Interviewer: The target is general secretion pathway protein GspF, from unclassified Ectothiorhodospiraceae.

Target sequence: MKYKNHPKSVEQYVKLVDDTLIDVEEFMACLEFDMDEPGEQLHILEPIAAVLTKMRAEMTDGSYLFGKDDLPFMDVANKLSQSLPFTQHLAVINETHIKGLDIEDD

Starting minibinder: SYEEIREREVIEGLKYFLTPLIIFAPKAPRKLVFEILKRRLARNGVEFSDEETNRLLSEIYREIREKYGIEAAEAAEEEELQ

Co-folded model of the target and the binder:
């Protein structure tokens, strides 16, 4: 089953990556205020943000390549609470990475 | 109207994002959450004044307290047992 927000263009894909990175970073900024020790969610989010940041930079300089394997953050993303608003977006980014853009009519 | 429906959909999406943010990070300063809300409203094309944005944020905090209780409810229960 395809996700409703599966990107159909490079511009939509870049926007999805941008928006998801913003979501993650806003969560991390808020979590920093709650830390007696690094929270489990912050610990998981840091590597996710790092991968998204690298992807976004590669999209800007033209070096990003679609692949056949899961993105590096999927190991840790599977530990995220399903109550988080961007967990599904990470799955969509990963599916797009593997399957490419949804350029056919739905 | 289209504008009213679109605005309502934007606000529901903002509540969907902010609810877990506030629950997972309850010590985050209100000012930080306000600025996040303000940026997201603007990004989605909803033109709210600072007063309207602040009222929306207060509504979100109130709804969270009402729906989920507060962690202080457990602490208040413990105080009563002493």
């Amino acid at each position: 089953m395809k996700y409703k927000n599966h990107p159909k263009s490079v511009e939509q894909y870049v926007k999805l990556v941008d928006d998801t990175l913003i979501d993650v970073e806003e969560f991390m900024a808020c979590l920093e205020f709650d830390m007696d020790e690094p929270g489990e969610q912050l610990h998981i989010l840091e590597p996710i943000a790092a991968v998204l940041t690298k992807m976004r930079a590669e999209m800007t300089d033209g070096s990003y390549l679609f692949g056949k394997d899961d993105l590096p953050f999927m190991d840790v993303a599977n530990k995220l609470s399903q109550s988080l608003p961007f967990t599904q977006h990470l799955a969509v980014i990963n599916e797009t990475h593997i399957k490419g853009l949804d350029i056919e009519d739905d | 109207s289209y504008e009213e429906i679109r605005e309502r959909e934007v606000i529901e999406g903002l509540k969907y994002f902010l609810t877990p943010l506030i629950i997972f990070a309850p010590k985050a300063p209100r000012k930080l959450v306000f600025e996040i809300l303000k940026r997201r409203l603007a990004r989605n094309g909803v033109e709210f004044s600072d007063e309207e944005t602040n009222r929306l944020l207060s509504e979100i905090y109130r709804e969270i307290r009402e729906k989920y209780g507060i962690e202080a409810a457990e602490a208040a229960e413990e105080e009563e047992l002493q």

All structures and outcomes here are computed predictions, with nothing measured in a lab.

The first trial is P20A, where the binder's proline in helix 1 rests against target F27 and P85. What happens?

Designer: Predicted affinity is higher, so this becomes the current lead. Alanine keeps only the P85 contact. The gain may come from removing proline, which tends to distort helices.

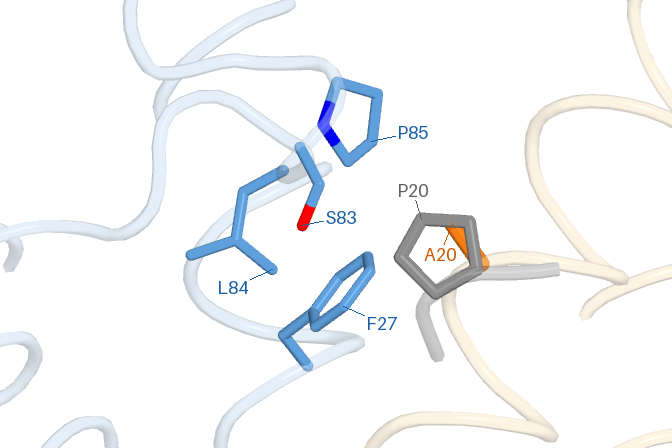
Binder swap P20A, with the old side chain gray, the new one orange, and target F27, S83, L84 and P85 blue. These views use one predicted model apiece and draw its polar contacts as dashes; the discussion ignores those that don't recur across predictions.

Interviewer: And K27R? This loop lysine touches target D34 and forms a salt bridge with target D36.

Designer: Predicted binding is essentially unchanged, and lysine stays. Arginine touches both aspartates and keeps the bridge, so either positive side chain seems to serve.

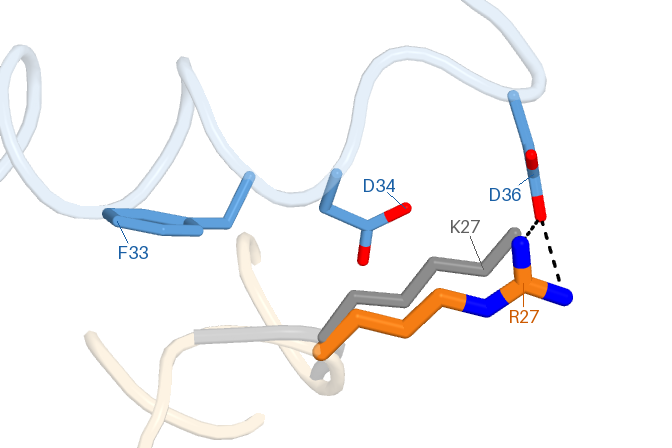
Binder swap K27R beside target F33, D34 and D36.

Interviewer: What about F17L+R40Y? Binder F17 lies against target D23, F27 and P85, while R40, in binder helix 2, bridges to target D23 and E26.

Designer: The pair is predicted to destabilize the complex greatly. Leucine retains only P85, and tyrosine just grazes D23, although binder R43 gains bridges to target D19 and D23. Losing the charge at position 40 may be costly, but neither swap is isolated.

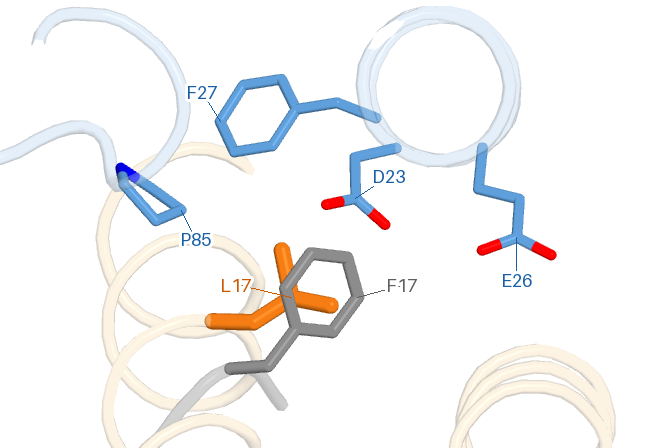
Binder swap F17L near target D23, E26, F27 and P85.

Interviewer: How does A20V fare, replacing the alanine that touches target P85?

Designer: It is about as likely to bind as the current lead, by the model, so alanine remains. Valine reaches target F27, L84 and P85, while binder Y16 loses P85. That fits the idea that removing proline is what matters here.

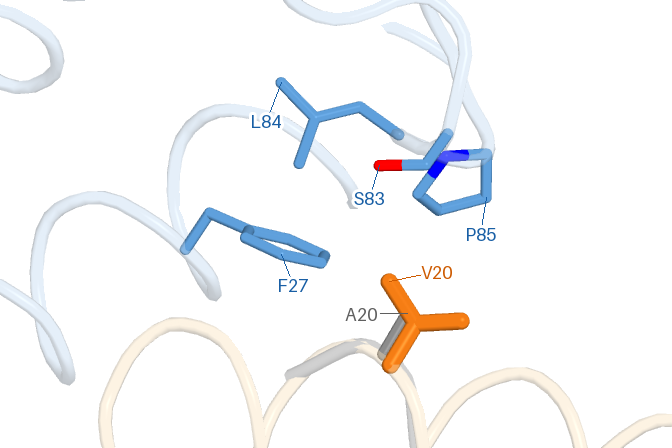
Binder swap A20V with target F27, S83, L84 and P85.

Interviewer: Next is A25L+I36L. The loop alanine sits against target C30 and L31, and the helix 2 isoleucine against target E26.

Designer: Predicted affinity is far lower. Binder L25 adds target F27 and D34, and binder L36 still meets E26. Elsewhere, binder F17 loses target F27 and binder R43 gains a bridge to target D19. Crowding at the loop is plausible, though either swap could be responsible.

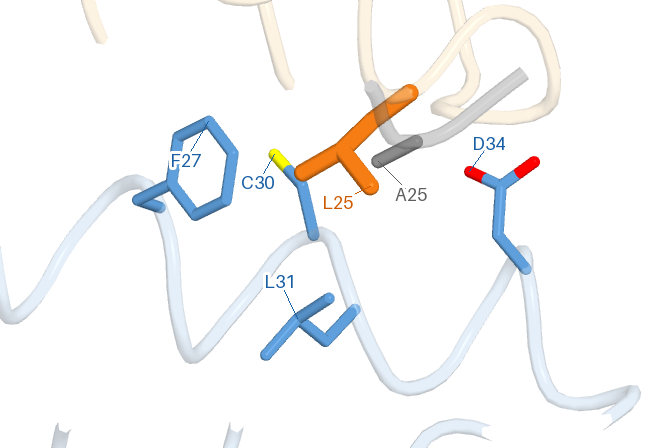
Binder swap A25L among target F27, C30, L31 and D34.

Interviewer: And A25G alone, at that same contact with target C30 and L31?

Designer: This is predicted to diminish binding sharply, and no reliable bound arrangement emerges. Glycine probably gives up a useful methyl contact and makes the loop floppier.

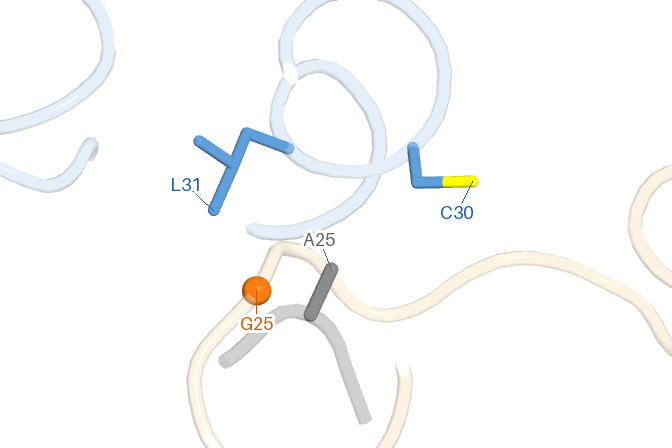
Binder swap A25G, laid onto the earlier design's pose, with target C30 and L31.

Interviewer: What of F17W+A25P? The phenylalanine meets target D23, F27 and P85, and the alanine target C30 and L31.

Designer: By the model, this variant is much less likely to bind. Its placement is too uncertain to read contacts from. Tryptophan's bulk or proline's rigid backbone could be at fault.

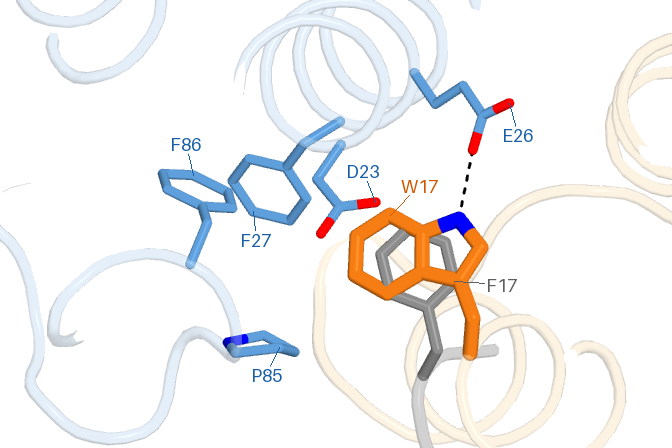
Binder swap F17W with target D23, E26, F27, P85 and F86.

Interviewer: L32V changes a helix 2 leucine that touches target A29, C30 and F33. What follows?

Designer: Predicted affinity hardly moves, and the current lead keeps leucine. Valine touches only F33, suggesting that the other contacts are dispensable at this position.

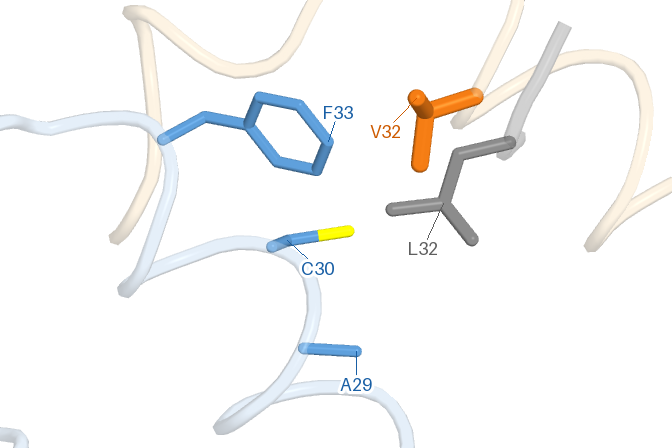
Binder swap L32V beside target A29, C30 and F33.

Interviewer: Then F17E, replacing the ring that lies against target D23, F27 and P85?

Designer: The complex is predicted to be about equally stable, so the swap is not kept. Glutamate retains only P85, while binder A20 loses target P85 and binder L21 loses target F27. New salt bridges from binder R43 to target D19 and D23 may compensate. The ring does not appear essential.

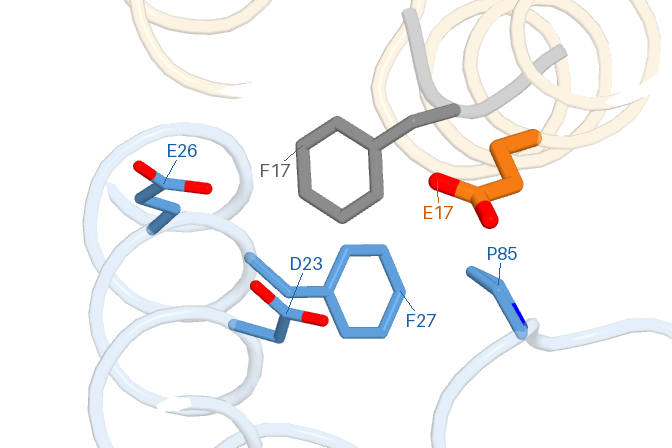
Binder swap F17E near target D23, E26, F27 and P85.

Interviewer: How about I36R, where isoleucine leans on target E26?

Designer: It is predicted to destabilize the complex severely, leaving no trustworthy pose. Arginine might seem a natural partner for glutamate, but this spot may need compact, nonpolar packing. Nearby binder R39 and R40 could also repel another positive charge.

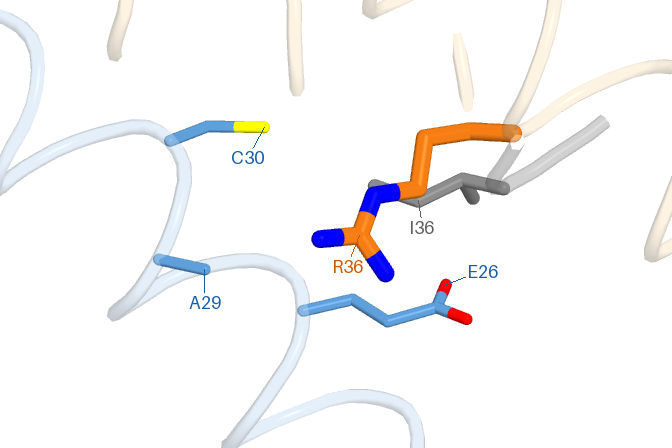
Binder swap I36R with target E26, A29 and C30.

Interviewer: A25Y returns to the alanine against target C30 and L31. What is the result?

Designer: Predicted affinity drops steeply. Tyrosine keeps those contacts and adds target F27, D34 and Q41, with a hydrogen bond to Q41, so contacts alone don't explain the drop. Taken with the other swaps here, it suggests that the loop fits best with something of alanine's size.

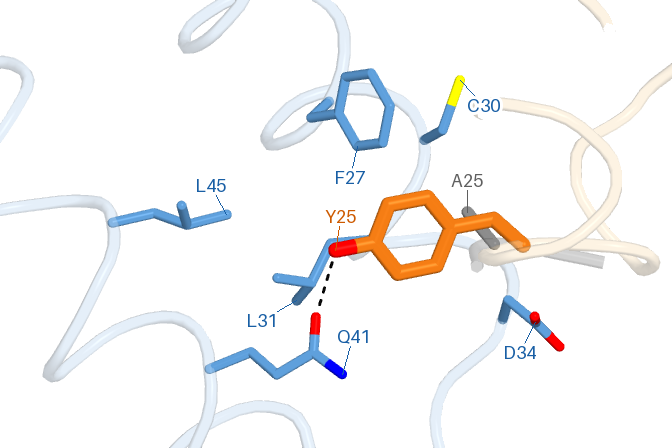
Binder swap A25Y among target F27, C30, L31, D34, Q41 and L45.

Interviewer: And F24P+R40H? Binder F24, in helix 1, touches target F27, S81 and L84, and the arginine bridges to target D23 and E26.

Designer: Together they are predicted to diminish binding. Proline keeps only F27, and histidine makes hydrogen bonds in place of the bridges. Binder F17 loses target F27 and binder A20 loses target P85, though binder R43 bridges to target D19 and D23. Lost aromatic packing, helix strain or lost charge could each contribute.

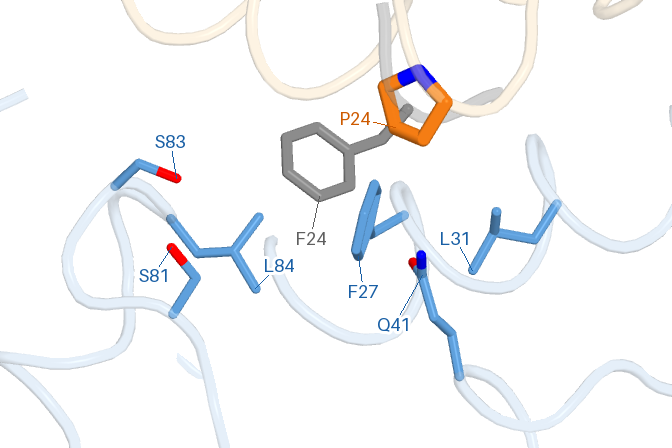
Binder swap F24P with target F27, L31, Q41, S81, S83 and L84.

Interviewer: What does L21V do? That helix 1 leucine contacts target F27 and C30.

Designer: The model makes it less likely to bind. Valine keeps both partners, but binder F17 loses target F27. The shorter side chain, branched close to the backbone, may shift the local packing.

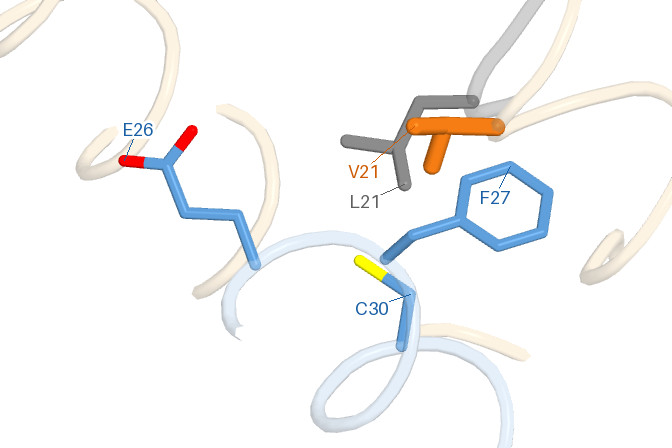
Binder swap L21V beside target E26, F27 and C30.

Interviewer: What about F17Y+R40K? The phenylalanine touches target D23, F27 and P85, and the arginine pairs with target D23 and E26.

Designer: The pair is predicted to boost binding and joins P20A in the current lead. Tyrosine keeps the ring's contacts and adds hydrogen bonds to E26 and the backbone of D23, while lysine preserves both bridges. Binder R43 gains a bridge to target D19 but nears the like-charged target K15. The hydrogen bonds may help, though neither swap can be credited alone.

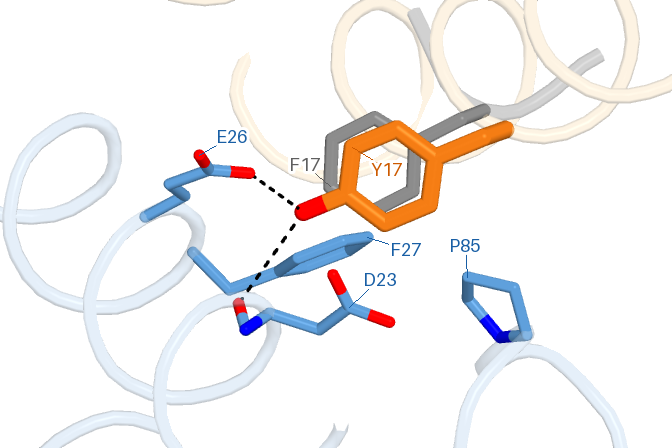
Binder swap F17Y near target D23, E26, F27 and P85.

Interviewer: Next is I23L+F48Y, in binder helix 1 and a loop. Neither old residue touches the target consistently.

Designer: Predicted affinity stays level with the current lead, and neither swap is carried forward. The replacements make no lasting target contact either, which is probably why.

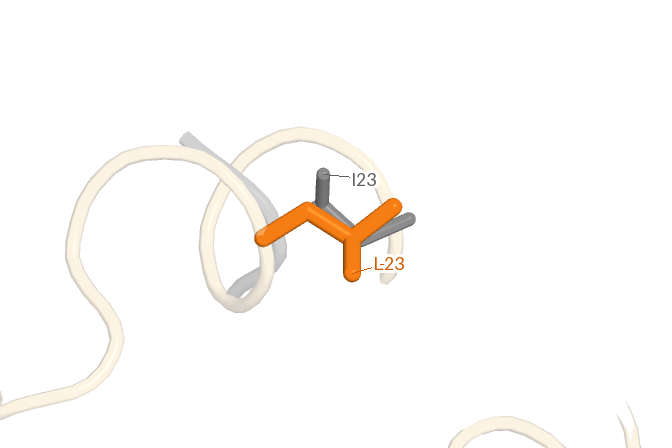
Binder swap I23L, with no target residue close enough to draw.

Interviewer: And P29Y+K40A? The loop proline rests on target F33, and the lysine bridges to target D23 and E26.

Designer: Binding becomes far less likely, by the model, and the binder cannot be placed with confidence. Alanine cannot form salt bridges, and tyrosine may reshape the loop, but their effects cannot be separated.

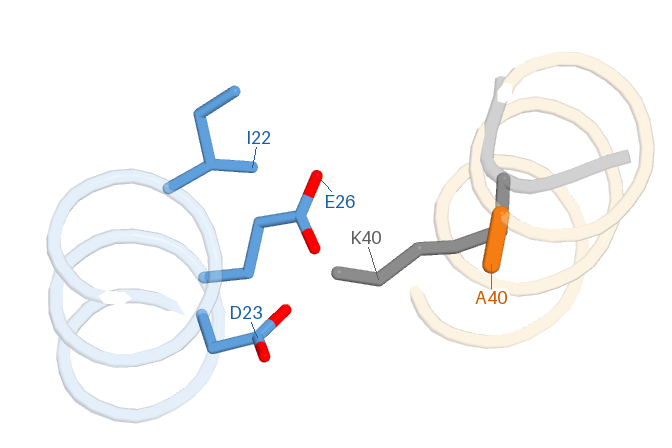
Binder swap K40A with target I22, D23 and E26.

Interviewer: Which design comes out best overall?

Designer: The one carrying F17Y+P20A+R40K. Its predicted affinity is far higher than the starting design's, and its interface is modelled with confidence.

Final sequence: SYEEIREREVIEGLKYYLTALIIFAPKAPRKLVFEILKRKLARNGVEFSDEETNRLLSEIYREIREKYGIEAAEAAEEEELQ

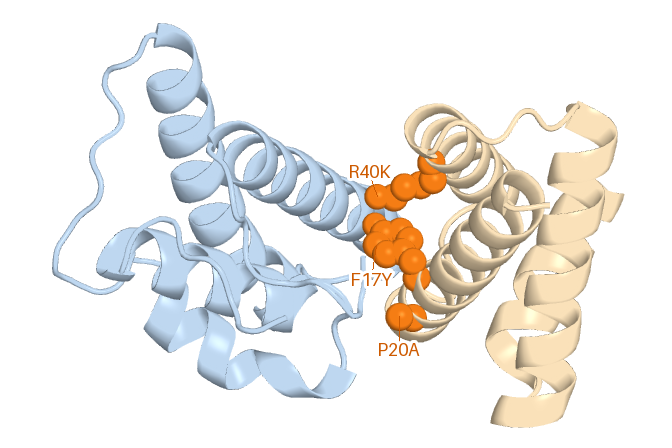
The whole final complex, with the target pale blue, the binder pale orange and side chains that differ from the start as orange spheres.

Interviewer: So what does this target want from a binder?

Designer: The predictions favor nonpolar packing around target F27, C30, L31, F33, L84 and P85. On the binder, that means leucine at 21 and alanine at 25, probably supported by F24 and P29. Alanine or valine suits position 20, and leucine or valine suits 32.

For the acidic target residues D23 and E26, they favor a hydrogen-bonding tyrosine at binder position 17 together with a positive lysine at 40, and nonpolar isoleucine at 36.

They argue against proline at 20, valine at 21, glycine or bulky side chains at 25, and arginine at 36. Removing the charge at 40 also looks risky, although it always comes with another swap. Extra contacts alone do not ensure higher predicted affinity.